Our target is an ANTAR domain-containing protein from Lentzea: MATELDEPSSRQQRAIALEKLDNAVCTALAGIDEDEARRGLQEALAGCSAVHASVSPQVMGCVEAAGEHLRYGERMEARMLLTLAHRLLSRVSRPMAVPAPSTPGDVVLGR

We start from this 93-residue minibinder: SKAKKYLKKIKKLDGDKAKELEKLIERFEKVAEELKAAAKSDSKESKKKRKKLIKELRKIRRQIFEMLFELIEKYPDEEDLLISALLKYAPAV

Computed backbone of the complex, before any changes:
């Protein structure tokens, strides 16, 4: 039960689920179809829940609010929120063995 | 409101930006109250007013988001505070 969640394969599955969530966020940022973007985000969140990956309340809030805006075709608001979700997910997914400097060198999509 | 708690902390961080943000938040809340009042009627005039108020709320929220994004870039150590403040205005209208 709890020991199965501590196995190395379970930790790898949780890391993969978080990476898939970040990929869904990036796909939605690049996406043309709001309904397809919403579906991808919801599927990725469900994938995180299925393997007990820890999604922070701020990431959850950004992704859920972005999905609501996509329902109403409010692309600018969704993009600003997904940009924040991506930044938060990138912060968590990086291994600490070789910390890379975080360089904000690019234009924020919400400008 | 709960937004005033974040404003107090942001004022200690950047007083000039906090003053601009406070003005935007006050406008947002005023327009939101006007929208609630307009939603009590089904008249054609009231429906037209609601559409105008929704457009105004979206414009003000975008300005709030832009300002909070600027603050996040300027104060990366305060990212959690600033994202929490932003999420108060994140729900769709």
């Amino acid at each position: 039960m709890a020991t199965e969640l501590d196995e190395p394969s379970s930790r790898q599955q949780r890391a993969i689920a978080l990476e898939k969530l970040d990929n869904a966020v990036c796909t939605a940022l690049a996406g043309i179809d709001e309904d397809e973007a919403r579906r991808g985000l919801q599927e990725a969140l469900a994938g995180c829940s299925a393997v007990h990956a820890s999604v922070s309340p701020q990431v959850m809030g950004c992704v859920e609010a972005a999905g609501e805006h996509l329902r109403y075709g409010e692309r600018m608001e969704a993009r600003m929120l997904l940009t924040l979700a991506h930044r938060l997910l990138s912060r968590v997914s990086r291994p600490m063995a070789v910390p890379a400097p975080s360089t904000p060198g690019d234009v924020v999509l919400g400008r | 409101s709960k937004a005033k708690k974040y404003l107090k902390k942001i004022k200690k961080l950047d007083g000039d930006k906090a003053k601009e943000l406070e003005k935007l938040i006050e406008r947002f809340e005023k327009v939101a109250e006007e929208l609630k009042a307009a939603a009590k009627s089904d008249s054609k005039e009231s429906k037209k007013k609601r559409k105008k108020l929704i457009k105004e709320l979206r414009k003000i929220r975008r300005q709030i988001f832009e300002m909070l994004f600027e603050l996040i870039e300027k104060y990366p150590d305060e990212e959690d505070l600033l994202i929490s403040a932003l999420l108060k205005y994140a729900p769709a209208v």

The site is mostly helical. The target's Met80, Leu81, Leu84 and Leu88 form a hydrophobic patch, with acidic Glu74 and Glu77 at one end and basic Arg87 and Arg91 at the other. The binder meets it with helices 3 and 4 and a terminal loop. Every structure and outcome here is a computed prediction, untested by experiment.

We begin with Arg62Gln/Phe65Met, and this binder is predicted to stick better than the starting design. On helix 3, position 62 gives up its salt bridge to the target's Glu77, and the binder's Arg61 takes it over. Flexible Met65 settles against the target's Glu77 and Met80. Either replacement could be responsible, and both enter our working design.

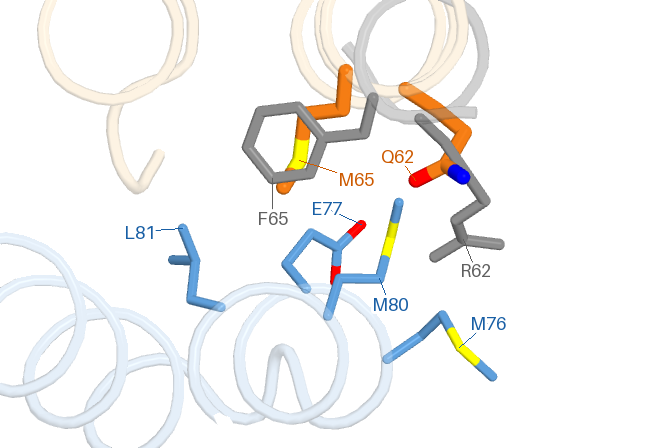
Arg62Gln/Phe65Met, with old side chains gray, new ones orange, and target Met76, Glu77, Met80 and Leu81 blue. Here and below, any dashes link polar atoms that lie close in one sampled model; only those that persist from model to model count as bonds in the text.

With Ile72Tyr/Glu79Asp, predicted binding comes out far weaker than for the working design. Tyr72 still touches the target's Leu84. But where Glu79 on helix 4 pairs with the target's Arg87 and Arg91, Asp79 keeps only Arg91, perhaps because it is shorter.

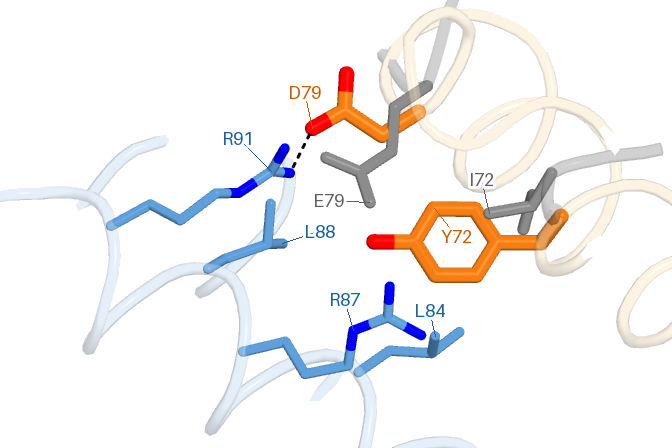
Ile72Tyr/Glu79Asp beside target Leu84, Arg87, Leu88 and Arg91.

After Phe69Tyr/Leu87Phe, the modelled interface is much less stable. Tyr69 adds a hydrogen bond to the backbone of the target's Met80, and Phe87, like leucine, rests on the target's Gly61. The contacts don't explain the drop, though a ring may fit poorly so close to the target's backbone.

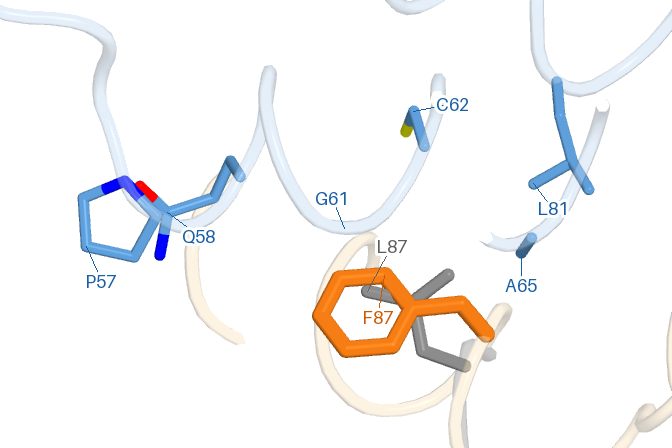
Leu87Phe near target Gln58, Gly61 and Cys62.

With Arg58Ser/Ala92Pro, the binder is expected to bind more avidly. Position 58 trades a salt bridge with the target's Glu74 for a hydrogen bond to its Glu77, and the binder's Gln62 now meets the target's Met76 and Glu77. Pro92 lies against the target's Ala65, Glu68 and His69, and may stiffen the loop. We carry both replacements forward.

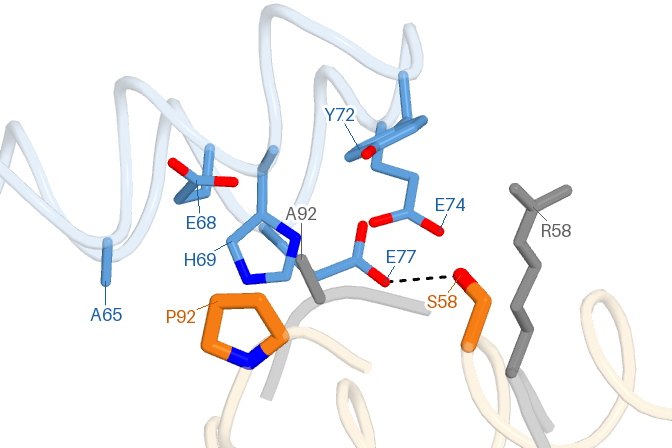
Arg58Ser/Ala92Pro with target Ala65, Glu68, His69, Glu74 and Glu77.

The Arg61Glu/Phe69Lys change hurts predicted binding badly, and the binder cannot be placed reliably. We can infer two problems: an acid replaces the arginine that pairs with the target's Glu74 and Glu77, and a charge replaces the ring covering its Met80 and Leu84.

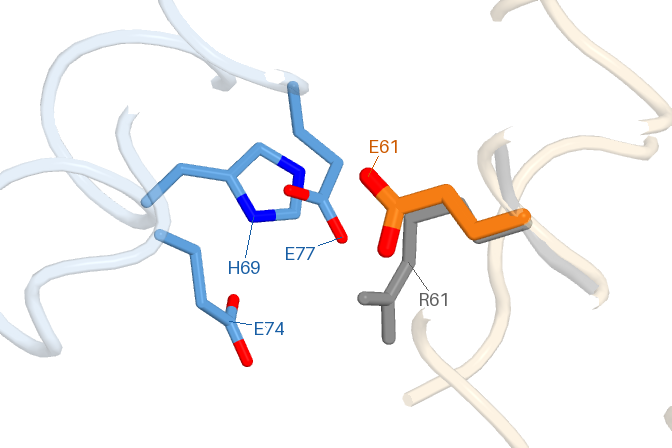
Arg61Glu, overlaid on the earlier pose, with target His69, Glu74 and Glu77.

The Arg61Gly/Ile83Ser variant shows far poorer computed binding, again without a trustworthy placement. Glycine removes those same salt bridges and may loosen helix 3. Small, polar serine probably cannot replace isoleucine against the target's Gln58, Leu84 and Leu88.

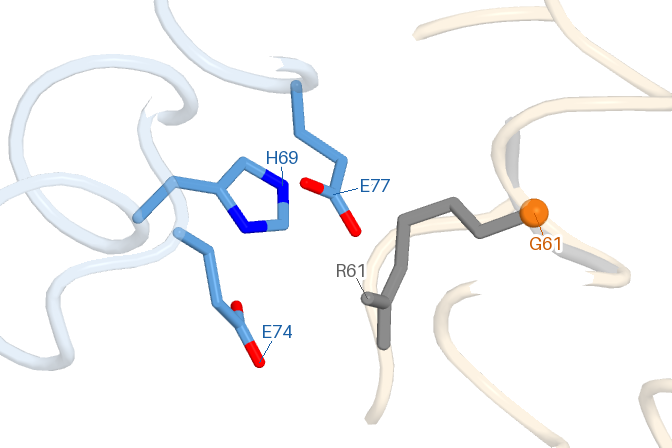
Arg61Gly, overlaid on the earlier pose, facing target His69, Glu74 and Glu77.

In the next round, the binder bearing Ile54Arg/Phe69Tyr is predicted to stick about as well as the working design, which we keep. Position 54, previously just grazing the target's Glu74, now leans on its Tyr72, while the binder's Tyr69 repeats its backbone hydrogen bond. Tyrosine seems tolerated, which points to Leu87Phe as the trouble in the earlier pair.

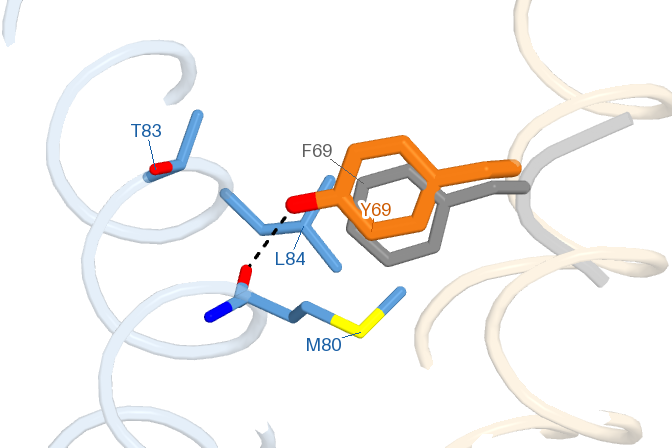
Phe69Tyr against target Met80, Thr83 and Leu84.

With Phe69Ser/Ile83Met, computed binding comes out weaker. Ser69 leaves the target's Met80 and only brushes its Leu84, while Met83 loses the target's Leu88. Both plausibly leave the hydrophobic patch less well covered.

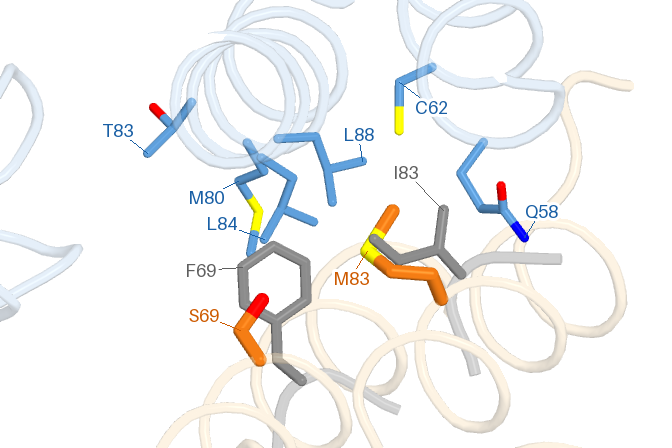
Phe69Ser/Ile83Met with target Gln58, Met80, Leu84 and Leu88.

After Glu79Thr/Leu87His, the predicted interface is much less stable. Neutral Thr79 loses the salt bridges to the target's Arg87 and Arg91. His87 stays on the target's Gly61 and Cys62, where burying a polar ring may be costly.

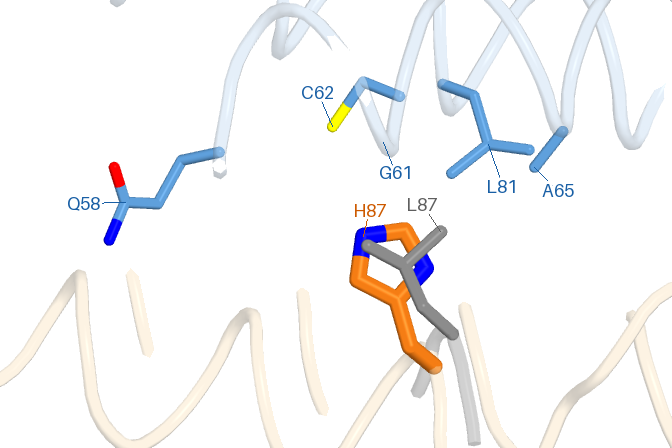
Leu87His near target Gln58, Gly61 and Cys62.

With Arg61Pro/Glu79Asp, the binder is expected to bind far less avidly. Pro61 makes no lasting contact, and Asp79 touches the target's Leu88 without pairing with its arginines. Salt bridges thus disappear at both ends of the site, and proline may also distort helix 3.

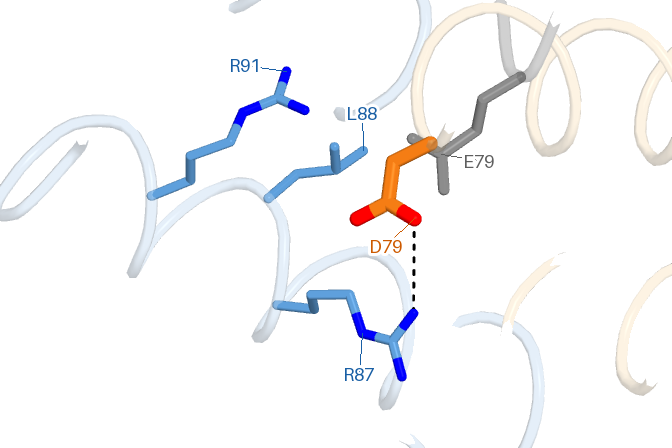
Glu79Asp beside target Arg87, Leu88 and Arg91.

The Glu66Ala/Phe69Tyr change is about neutral for predicted binding, so we don't adopt it. Position 66 only skims the target's Met80 before and after, suggesting that its charge matters little. Tyr69 keeps a ring on the target's Met80 and Leu84, adding the backbone hydrogen bond and contact with its Val107.

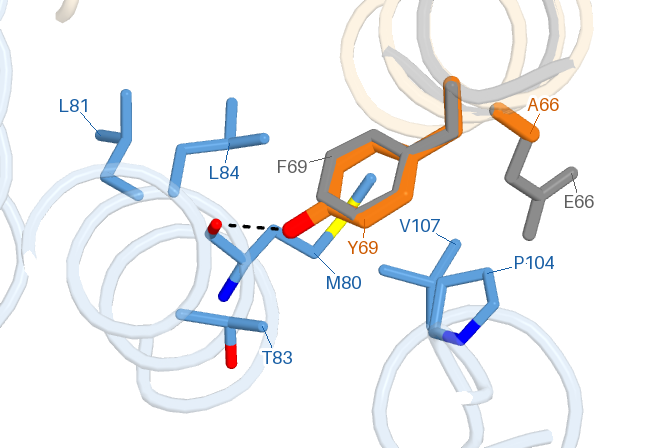
Glu66Ala/Phe69Tyr with target Met80, Leu84 and Val107, the old binder overlaid on the new pose.

The Ile72Asp/Pro92Trp variant shows far poorer modelled binding. Position 72, previously a marginal contact, gains a salt bridge to the target's Arg87. But bulky Trp92 retains only a glancing touch on the target's His69, and the binder's Arg61 loses the target's Glu77. The new charge pair apparently cannot compensate.

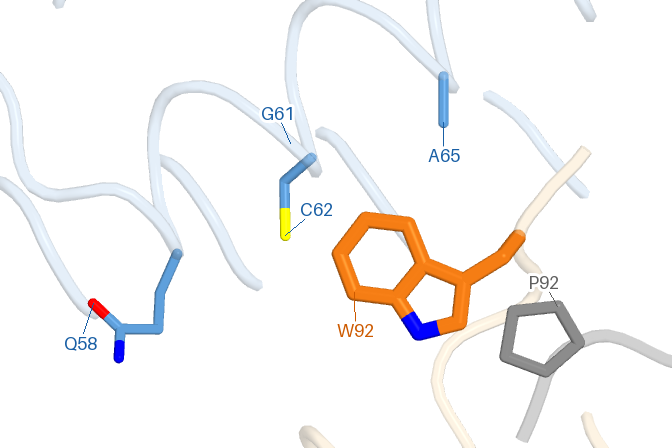
Pro92Trp with target Gln58, Gly61, Cys62 and Ala65, the old binder overlaid on the new pose.

The binder bearing Ile54Tyr/Met65Trp is predicted to stick far worse. Tyr54 finds no stable partner, while Trp65 keeps methionine's neighbours on the target, Glu77, Met80 and Leu81. The binder's Ser58 and Arg61 both lose that glutamate, so the large ring may be crowding them out.

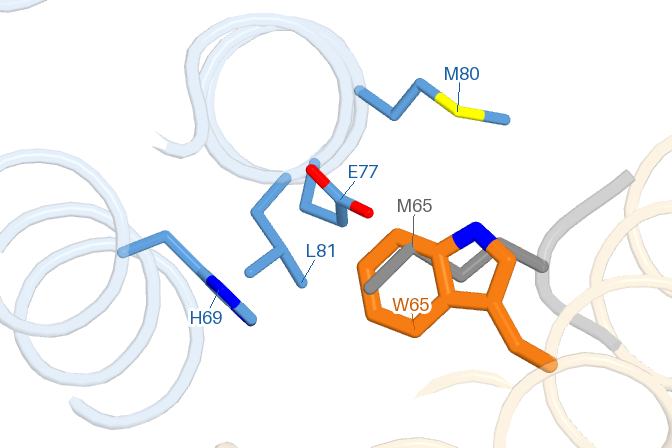
Met65Trp among target His69, Glu77, Met80 and Leu81.

With Ile72His/Leu87Phe, predicted binding comes out far weaker. We have no dependable pose to read. Since Ile72 only grazes the target's Leu84 and Arg87, I suspect the ring at binder position 87, though histidine could also disturb the fold.

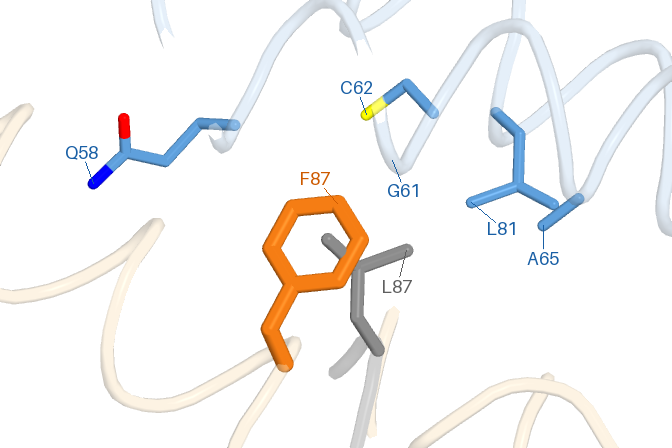
Leu87Phe with target Gly61, Cys62 and Ala65.

After Glu79Arg/Leu87Phe, the computed interface is much less stable, and the binder's position is uncertain. Besides introducing that ring, we put a positive charge where glutamate faces the target's Arg87 and Arg91, so repulsion is likely.

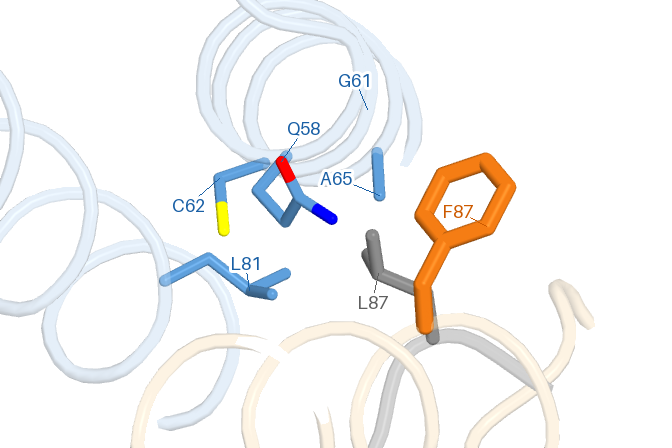
Leu87Phe, overlaid on the earlier pose, near target Gly61 and Cys62.

With Ala37Glu/Phe69Ile, the binder is expected to bind much as before, and the working design stands. Position 37, on helix 2, has no regular contact either way. Ile69 keeps the target's Met80 and Leu84 covered, suggesting that an aromatic ring is optional here.

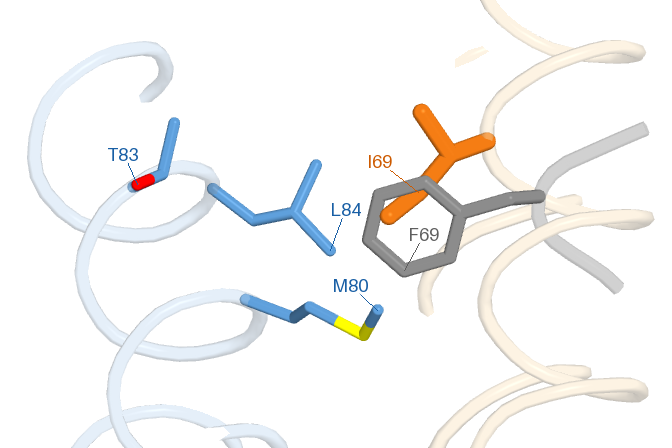
Phe69Ile against target Met80, Thr83 and Leu84.

The Phe69Met/Leu87Thr change hurts predicted binding. Met69 loses the target's Leu84 and hardly reaches its Met80, so being hydrophobic may not suffice. Thr87 still meets the target's Gly61 and Cys62, but offers less nonpolar surface than leucine.

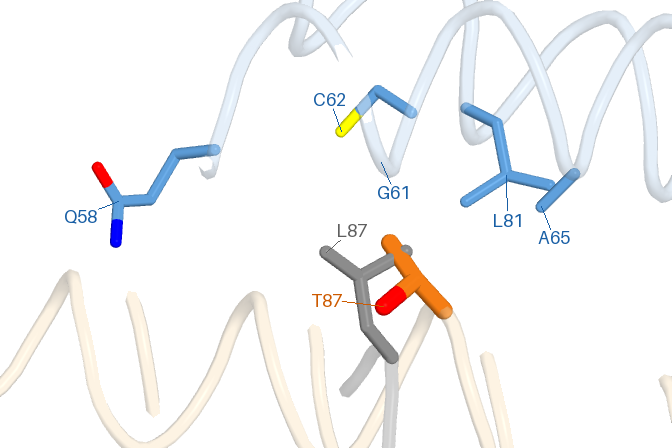
Leu87Thr near target Gln58, Gly61 and Cys62.

The Glu79Tyr/Leu87Phe variant shows far poorer predicted binding, and it docks differently. Tyr79 leaves the target's arginines for its Gln58 and Cys62, while Phe87 moves to its Glu77, Met80 and Leu81. The original pair may help hold helix 4 in register.

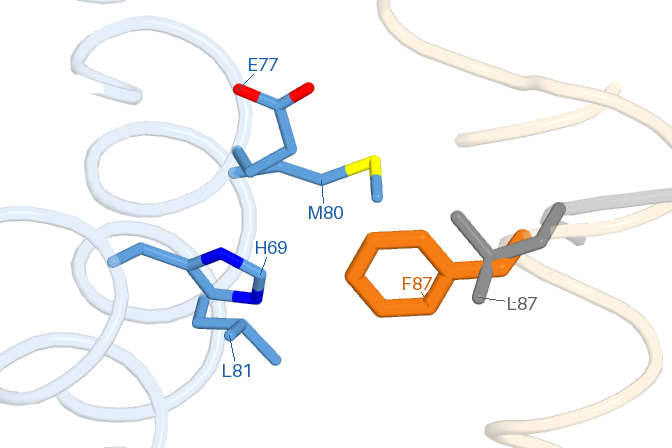
Leu87Phe with target Glu77, Met80 and Leu81, the old binder overlaid on the new pose.

The binder bearing Met65Ile/Glu73Gln is predicted to stick far worse. Shorter, branched Ile65 keeps the target's Met80 but loses its Glu77 and Leu81, and neutral Gln73 gives up the salt bridge to its Arg87. Either loss could account for the drop.

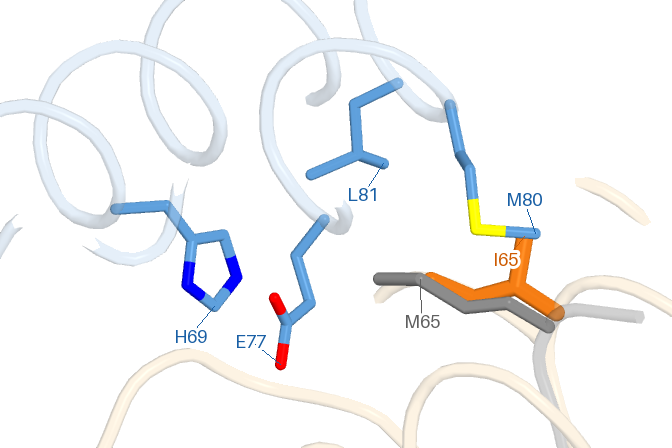
Met65Ile among target His69, Glu77, Met80 and Leu81.

Our best design is therefore Arg58Ser/Arg62Gln/Phe65Met/Ala92Pro, predicted to bind far better than the start, with a confidently modelled interface: SKAKKYLKKIKKLDGDKAKELEKLIERFEKVAEELKAAAKSDSKESKKKRKKLIKELSKIRQQIMEMLFELIEKYPDEEDLLISALLKYAPPV

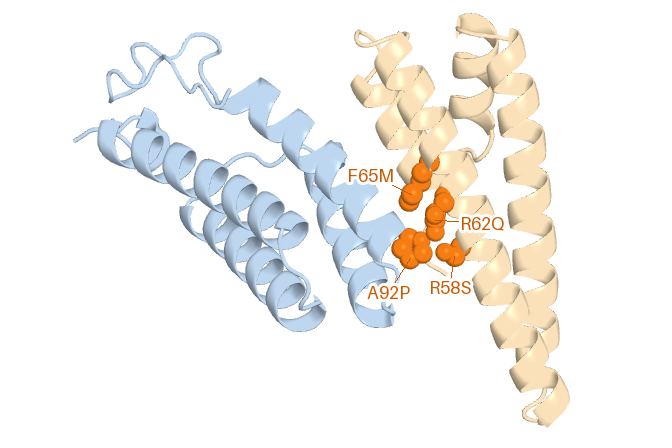
The final complex, target pale blue and binder pale orange, with the replaced side chains as orange spheres.

So what does this target want? Because replacements come in pairs, our reading of each position is an inference. In the middle, the predictions favor hydrophobic cover from the binder's Met65, Phe69 and Ile83, with tyrosine or isoleucine tolerated at 69. They also favor the binder's Leu87 against the target's Gly61 and Cys62.

Around that core, they favor complementary charges: the binder's Arg61 for the target's Glu74 and Glu77, and the binder's Glu73, Glu79 and Asp80 for the target's arginines. Neutral, polar Ser58, Gln62 and Ser84, with compact Pro92 in the loop, complete the binder's rim.

On the binder, the predictions argue against rings at 87, tryptophan at 65 or 92, and small polar or charged residues in place of the central hydrophobic ones. They also argue against removing Arg61, or shortening, neutralizing or reversing the acid at 79.